# Fitting a nanobody to a helix and a strand edge of acylphosphatase

A protein surface that mixes charged groups, nonpolar side chains and exposed backbone poses an awkward chemical problem. Covering the nonpolar parts is rewarding, but every polar group that loses its water needs a new partner. The site considered here, on an acylphosphatase from Rhodobacterales, has all three features where a helix lies beside a strand edge.

Target sequence: MTTVAMKARVTGRVQGVAFRTWARAEALRHGLTGWVRNEPDGSVRALLMGPSDSVADMVRHMGRGPGAASVKDVLTERTDPDPGISGFSITG

Starting nanobody (VHH): QVQLVESGGGLVQAGGSLRLSCAVSGRTSSVKLMGWFRQAPGKEREFVAGISLKSGTPYVADSAKGRFTISRDNAKNSVYLQMDSLKPEDTALYYCAAQVISTRRQLRNEGAMLYWGQGTQVTVSS

Predicted complex (target, then binder):
Amino acid sequence: MTTVAMKARVTGRVQGVAFRTWARAEALRHGLTGWVRNEPDGSVRALLMGPSDSVADMVRHMGRGPGAASVKDVLTERTDPDPGISGFSITG
Amino acid sequence: QVQLVESGGGLVQAGGSLRLSCAVSGRTSSVKLMGWFRQAPGKEREFVAGISLKSGTPYVADSAKGRFTISRDNAKNSVYLQMDSLKPEDTALYYCAAQVISTRRQLRNEGAMLYWGQGTQVTVSS
């Protein structure tokens, strides 16, 4: 299985709604590695690494988010996998 | 896993036409938007056309408007690029690409595409 890496930027009402804790749980459930963090501009950013289908599923789920969130857009960009990252963490 | 396979490229005289096909296999339900990008030698890859697989709404780059038409056939899991009035500057390697989200804001952004084909060569002679 080929590992892919996608950076995601999630916009909308996505901070203060348990988005990052939800995202970590979902990513781990899909066997993904990477990270998620809040940004000063109100968005949430993530790095999602794993099998392409698992990354695709995670991106789709981030479009909905947890129940308190109101997601406007999920903007993605492919990047090189980072072999130095294990697990899935909240970094900010 | 999703696979994309392009076909239909070739050599054609200026003013001629070609029809490119992109067949999608694997987890086809994961794919929401598809597009064509092209890369001429020594140039950056650029957006040509895209289509929403749900709505069928087409999007065409300014350089191709009026000449290229994108369409889909969901029953065959295929997307087509009809290229008419071809010019030598259309010479490039043409790639099919796919997004897994419905947001069209990044349709023109090659970095947002998760799946890519290997490309099909189009050469337009003067």

The structures and binding outcomes below are a prediction model's educated guesses, and none has been measured. Residues are numbered sequentially along each chain, without an antibody numbering scheme.

At the start, the nanobody's CDR3 loop makes most of the contacts. Its Val100 and Ile101 rest on the target helix, its Arg105 and Gln106 follow the strand, and its Leu114 and Tyr115 sit near the beginning of the helix. From CDR1, Arg27 pairs with target Asp53 and Asp57. Each step makes one or more replacements in the running best and is compared with it.

## CDR3 along the strand

Step 1 combines Gln106Val and Leu114Met, and predicted affinity decreases sharply. Binder Gln106 lies against target Leu75 and Thr76 and hydrogen bonds to the Thr76 backbone, while binder Leu114 nestles among target Val4, Met6 and Ala56. The variant cannot be placed reliably on the target. Valine cannot make the side-chain hydrogen bond and methionine changes the nonpolar fit, so either could be responsible.

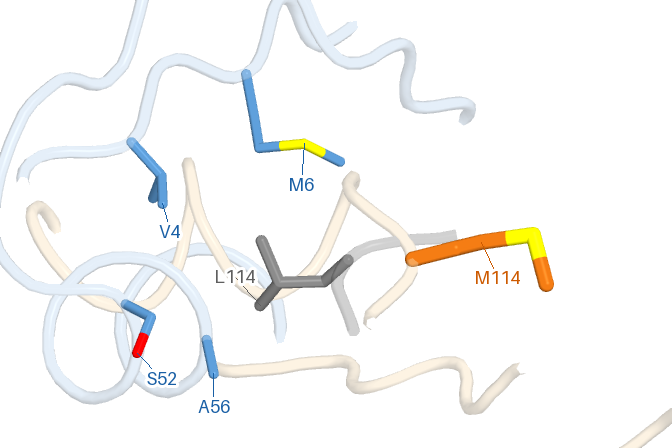
Leu114Met laid onto the earlier design's pose near target Val4, Met6, Ser52 and Ala56, with the old side chain gray, the new one orange and target residues blue. Only one of the repeated predictions is pictured each time, with dashes for its possible hydrogen bonds; the text goes by what most predictions agree on, which may be fewer bonds.

In step 2, Thr103Tyr is predicted to bind more weakly. The threonine only grazes target Asp73 and Val74, and with tyrosine the binding arrangement becomes uncertain. There may be too little room beside the strand for an aromatic ring.

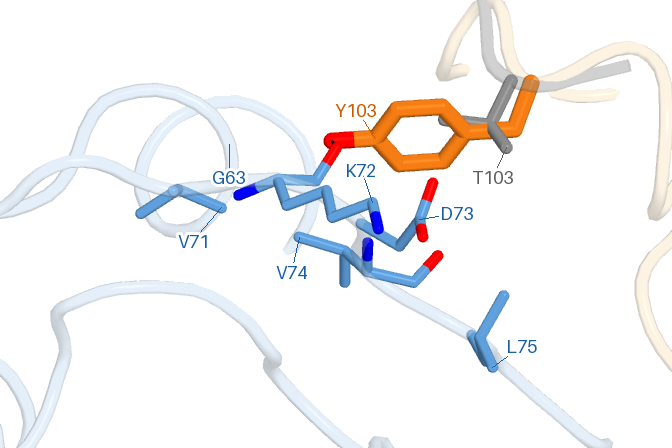
Thr103Tyr beside target Gly63 and Val71 through Leu75.

Step 3 tries Gln106Tyr, which ranks far lower. Glutamine's amide reaches the backbone of target Thr76, whereas the tyrosine variant finds no dependable pose. Tyrosine can hydrogen bond too, but its rigid ring probably cannot put the hydroxyl where the amide sits.

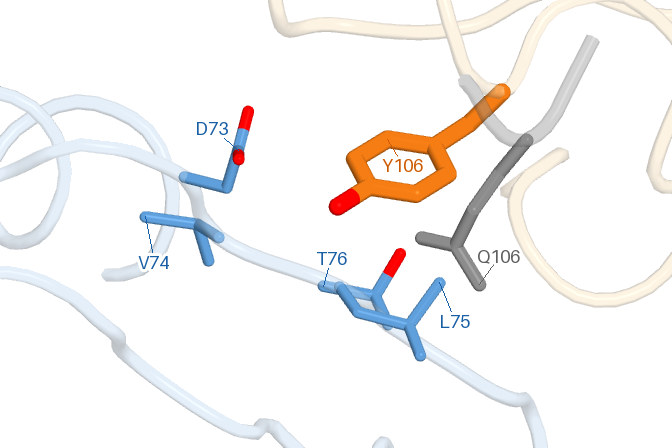
Gln106Tyr with target Asp73 through Thr76.

Step 4 pairs Asn109Ser with Tyr115Asp and is computed to be strongly unfavorable. Binder Asn109 hardly meets target Thr76, but binder Tyr115 leans on target Ser52 and hydrogen bonds to Asp53. No convincing complex emerges. Trading a ring for a negative charge beside target Asp53 is a plausible cause, although the replacements are not separated.

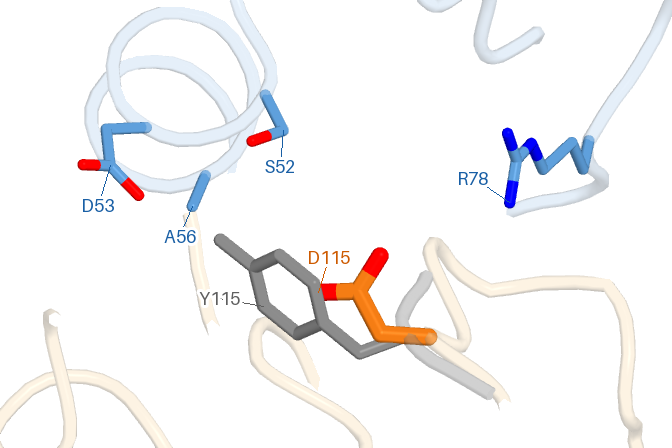
Tyr115Asp laid onto the earlier design's pose, with target Ser52, Asp53, Ala56 and Arg78.

With Gly111Arg in step 5, predicted affinity increases. The glycine forms a backbone-to-backbone hydrogen bond with target Arg78. Arginine keeps that bond and adds a side chain that lies against target Glu77 and forms a salt bridge with it, while binder Arg105 gains contact with target Leu75. Adding a complementary charge without disturbing the backbone probably explains the gain, and Arg111 is carried forward.

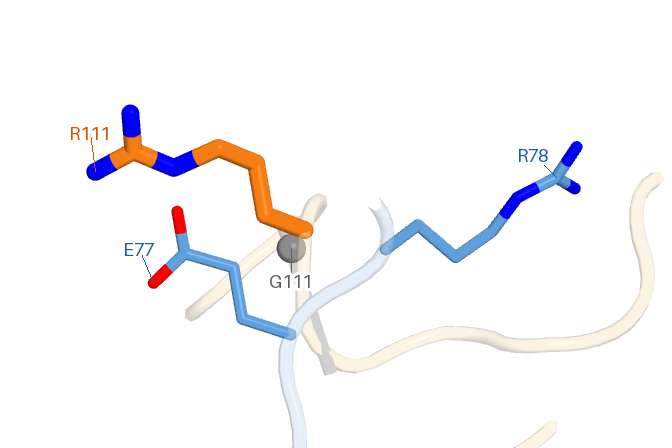
Gly111Arg next to target Glu77 and Arg78.

## CDR3 and the nonpolar surface around Ala56

Step 6 introduces Met113Trp and Tyr115Arg, and the design is much less likely to bind, by the model. Binder Met113 only brushes target Arg78, and binder Tyr115 hydrogen bonds to target Asp53. Arginine might seem a natural partner for that aspartate, yet the variant has no well-defined pose. The added bulk at 113, the lost ring at 115, or both may be the cause.

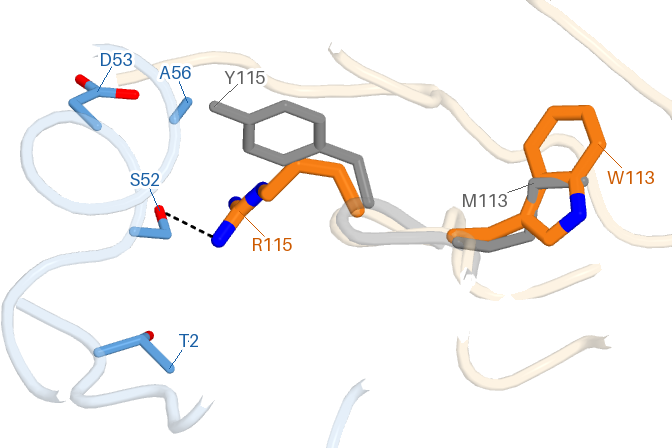
Tyr115Arg and Met113Trp with target Thr2, Ser52, Asp53 and Ala56.

Step 7, Glu110Asp, leaves predicted affinity about the same. Neither acid holds a steady contact with the target, which fits the indifference to a shorter side chain. The backbone of binder Ala112 gains a hydrogen bond to target Thr76 without evident benefit, and the running best keeps Glu110.

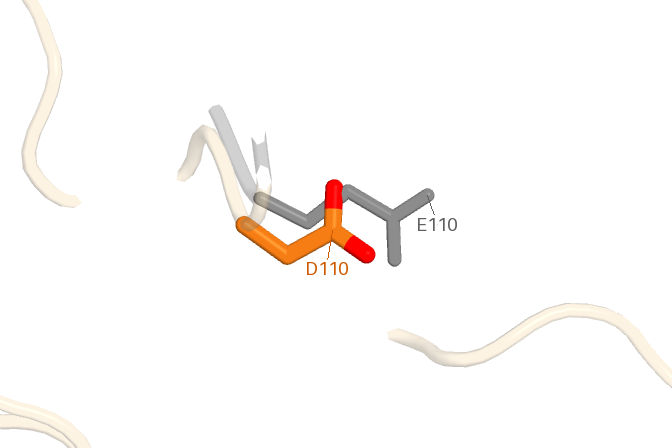
Glu110Asp, with no target residue close enough to be drawn.

Arg105Trp and Leu114Gln together, in step 8, rank far lower. Binder Arg105 forms a salt bridge with target Asp73 and touches Leu75, though it also sits near the like charge of target Lys72. Binder Leu114 covers target Met6 and Ala56. The model cannot settle on a complex for the variant, which both removes a charge pair and brings a polar amide to a nonpolar patch. Either could be costly.

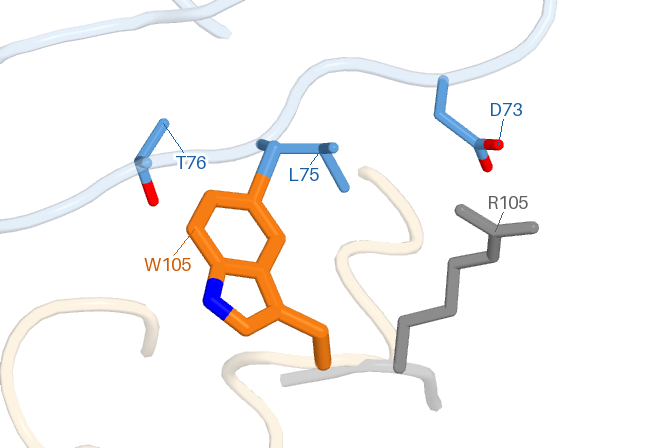
Arg105Trp beside target Asp73, Leu75 and Thr76.

In step 9, Val100Asp is predicted to bind far more weakly. Valine sits on Ala56 and Val59 of the target helix, and the aspartate variant has no trustworthy placement. A carboxylate here would presumably have to shed water against side chains that offer no hydrogen bonds in return.

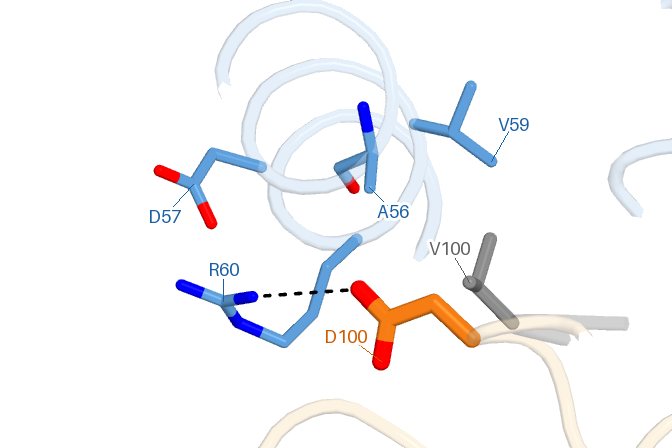
Val100Asp with target Ala56, Asp57, Val59 and Arg60.

Step 10 makes Leu114Tyr, and predicted affinity falls steeply. Leucine fits against target Met6 and Ala56 while its backbone hydrogen bonds to target Arg78. With tyrosine, the docking is unresolved. Methionine and glutamine also appear here in lower-ranking designs, but this replacement stands alone, and it suggests that the patch suits leucine's size and branched shape.

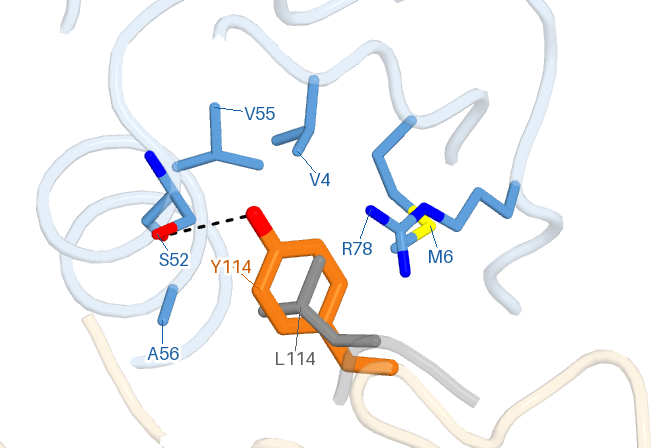
Leu114Tyr among target Val4, Met6, Ser52, Val55, Ala56 and Arg78.

## Where CDR1 and CDR3 meet the helix

In step 11, Ile101Gly is predicted to bind more tightly. Isoleucine presses on target Val59, whereas glycine only skims target Val59, Val74 and Thr76. Elsewhere, Ser30 in CDR1 now touches target Ala56 and hydrogen bonds to Asp57 and Arg60. Binder Arg27 lets go of target Asp53, and binder Arg105 leaves target Leu75.

Removing the side chain may let the loops settle differently against the helix, so that a local loss buys a better fit nearby. Gly101 joins Arg111 in the running best.

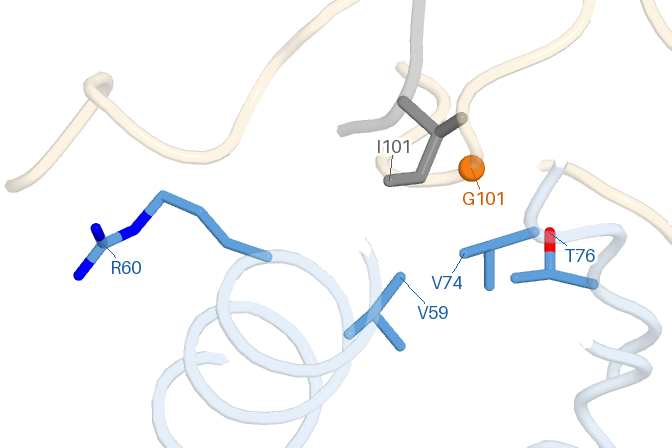
Ile101Gly with target Val59, Arg60, Val74 and Thr76.

Step 12, Ser30Arg, is computed to be highly unfavorable. Serine tucks against target Ala56 and Arg60, hydrogen bonding to the Ala56 backbone and to Asp57 and Arg60. Arginine instead forms salt bridges with target Asp53 and Asp57. Meanwhile, binder Ser102 loses its hydrogen bonds to target Val74, and binder Thr103 comes away from target Asp73. The long side chain seems to win its charge pairs at the expense of CDR3's fit on the strand.

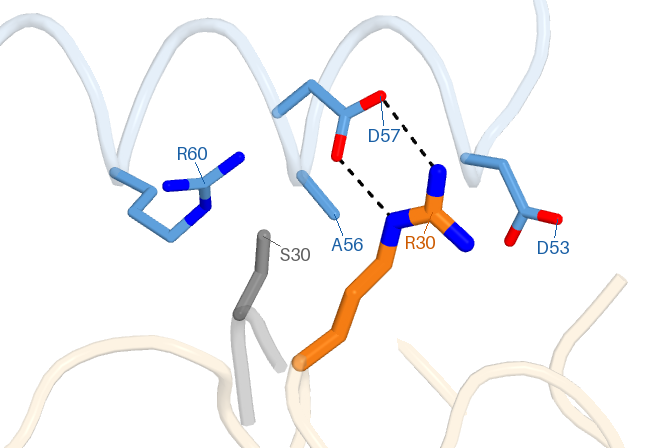
Ser30Arg facing target Asp53, Ala56, Asp57 and Arg60.

Ser30Gly, in step 13, ranks lower. Serine's hydrogen bonds to the helix disappear, leaving only a faint contact with target Arg60. Small size alone is apparently not enough, and the hydroxyl probably contributes.

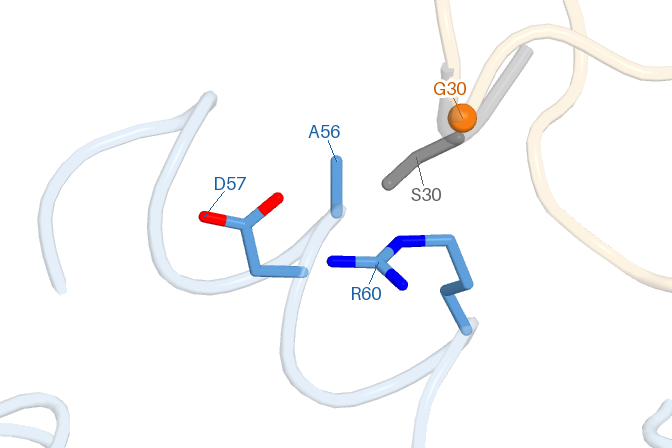
Ser30Gly near target Ala56, Asp57 and Arg60.

Step 14 tries Tyr115Lys, and predicted affinity decreases greatly. In the running best, the tyrosine lies over target Ser52 and Ala56 and hydrogen bonds to Asp53 and the Ser52 backbone. The lysine variant yields no reliable complex. As with aspartate and arginine earlier, a charged side chain seems a poor substitute for the ring.

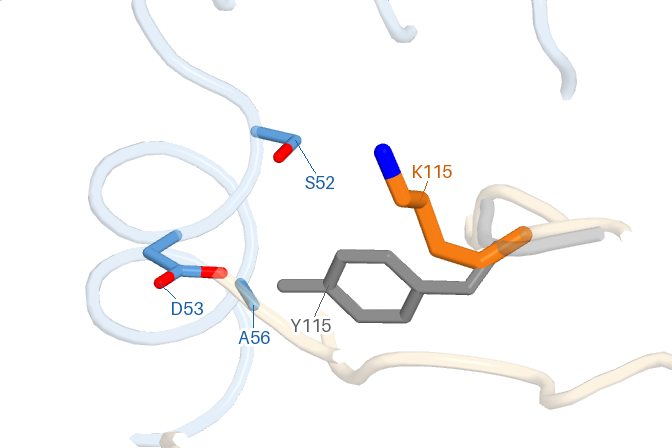
Tyr115Lys laid onto the earlier design's pose, with target Ser52, Asp53 and Ala56.

Step 15 combines Ser30Gln and Met113Tyr, making binding less likely by the model. Glutamine keeps a hydrogen bond to target Asp57 but lacks serine's close fit, and tyrosine, like methionine, scarcely reaches target Arg78. Hydrogen bonds from binder Val2 to target Asp53 and from binder Tyr115 to target Ser52 also vanish. This agrees with a preference for serine at 30, though the replacement at 113 may share the blame.

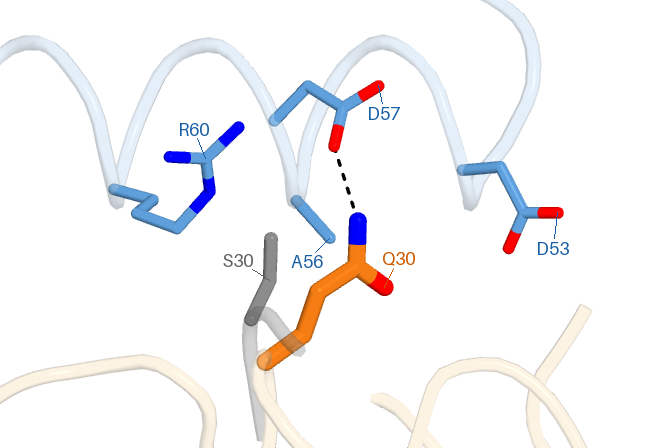
Ser30Gln with target Asp53, Ala56, Asp57 and Arg60.

## The strand edge, the helix tip and their surroundings

In step 16, Ser102Leu is predicted to bind much more weakly. This CDR3 serine hydrogen bonds to the backbone of target Val74 through both its own backbone and its hydroxyl. Leucine makes only glancing contact with target Gly63 and Val74, and binder Ser30 loses contacts with target Ala56, Asp57 and Arg60. Together with step 12, this suggests that the strand and helix contacts depend on each other.

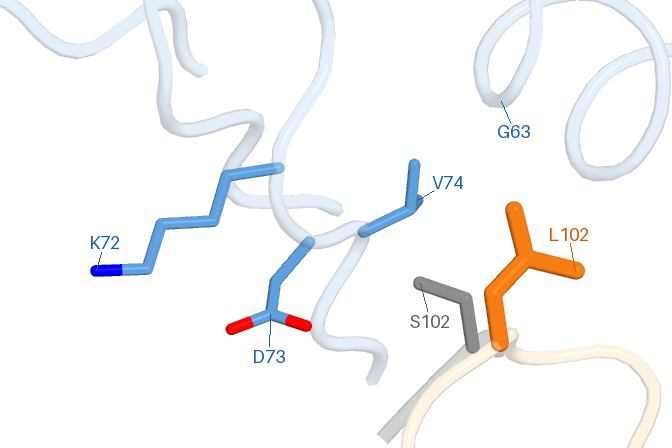
Ser102Leu beside target Gly63, Lys72, Asp73 and Val74.

Step 17 pairs Glu110Asp with Tyr115Phe, and predicted affinity increases greatly. Binder position 110 still has no lasting target contact. Phenylalanine keeps the ring against target Ser52 and Ala56 while giving up tyrosine's hydrogen bonds. Binder Ser102 gains a hydrogen bond to target Asp73, and binder Leu114 loses touch with target Ser52.

Glu110Asp makes little difference in step 7, which hints at a role for phenylalanine, but that test uses a different background and the gain belongs to the pair. The contacts do not readily explain its size. Both replacements are carried forward.

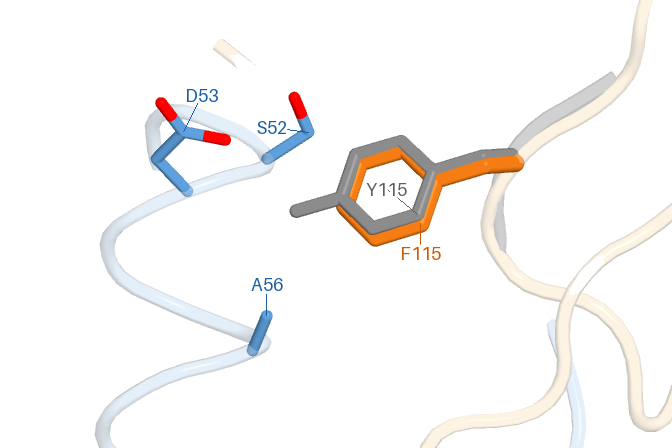
Tyr115Phe with target Ser52, Asp53 and Ala56.

Step 18 introduces Leu33Glu in CDR1, which ranks far lower. The leucine has no steady contact with the target, yet the variant cannot be docked with confidence. Interface contacts do not explain this, though a new charge might disturb the nanobody's own packing beneath its loops.

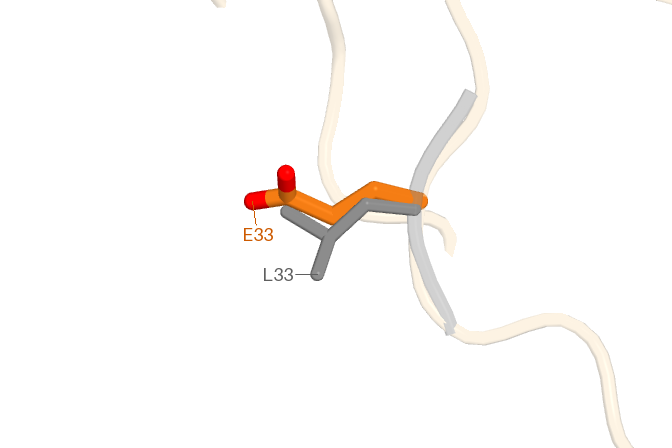
Leu33Glu laid onto the earlier design's pose, with no target residue near enough to be drawn.

## The interface as a whole

The best design overall comes from step 17 and carries Ile101Gly, Glu110Asp, Gly111Arg and Tyr115Phe. It ranks far higher than the start, and its interface is predicted with confidence.

Final nanobody: QVQLVESGGGLVQAGGSLRLSCAVSGRTSSVKLMGWFRQAPGKEREFVAGISLKSGTPYVADSAKGRFTISRDNAKNSVYLQMDSLKPEDTALYYCAAQVGSTRRQLRNDRAMLFWGQGTQVTVSS

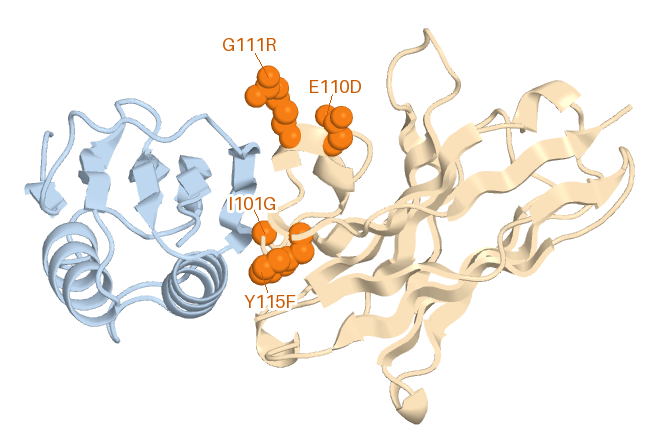
The whole final complex, with the target pale blue, the binder pale orange and the side chains that differ from the start shown as orange spheres.

On the target's nonpolar surface, the predictions favor closely fitted, uncharged side chains. Binder Val100 covers target Ala56 and Val59, binder Leu114 meets target Val4, Met6 and Ala56, and an aromatic ring at binder position 115 lies over target Ser52 and Ala56.

For the polar parts, they favor well-placed neutral hydrogen bonding groups. Binder Ser102 and Gln106 engage the target backbone at Val74 and Thr76, and the backbones of binder residues 111, 112 and 114 continue the bonding along the strand. Binder Ser30 reaches target Asp57 and Arg60, apparently helped by glycine at 101. Arginine is preferred to glycine at binder position 111, although its salt bridge to target Glu77 is not among the final contacts.

The predictions argue against charges at binder positions 33, 100 and 115, against bulkier side chains at 30, 102, 103, 106 and 114, and against removing the hydroxyl at 30. Although the site is rich in acids, adding a positive charge is computed to help only where the existing packing and backbone hydrogen bonds largely survive.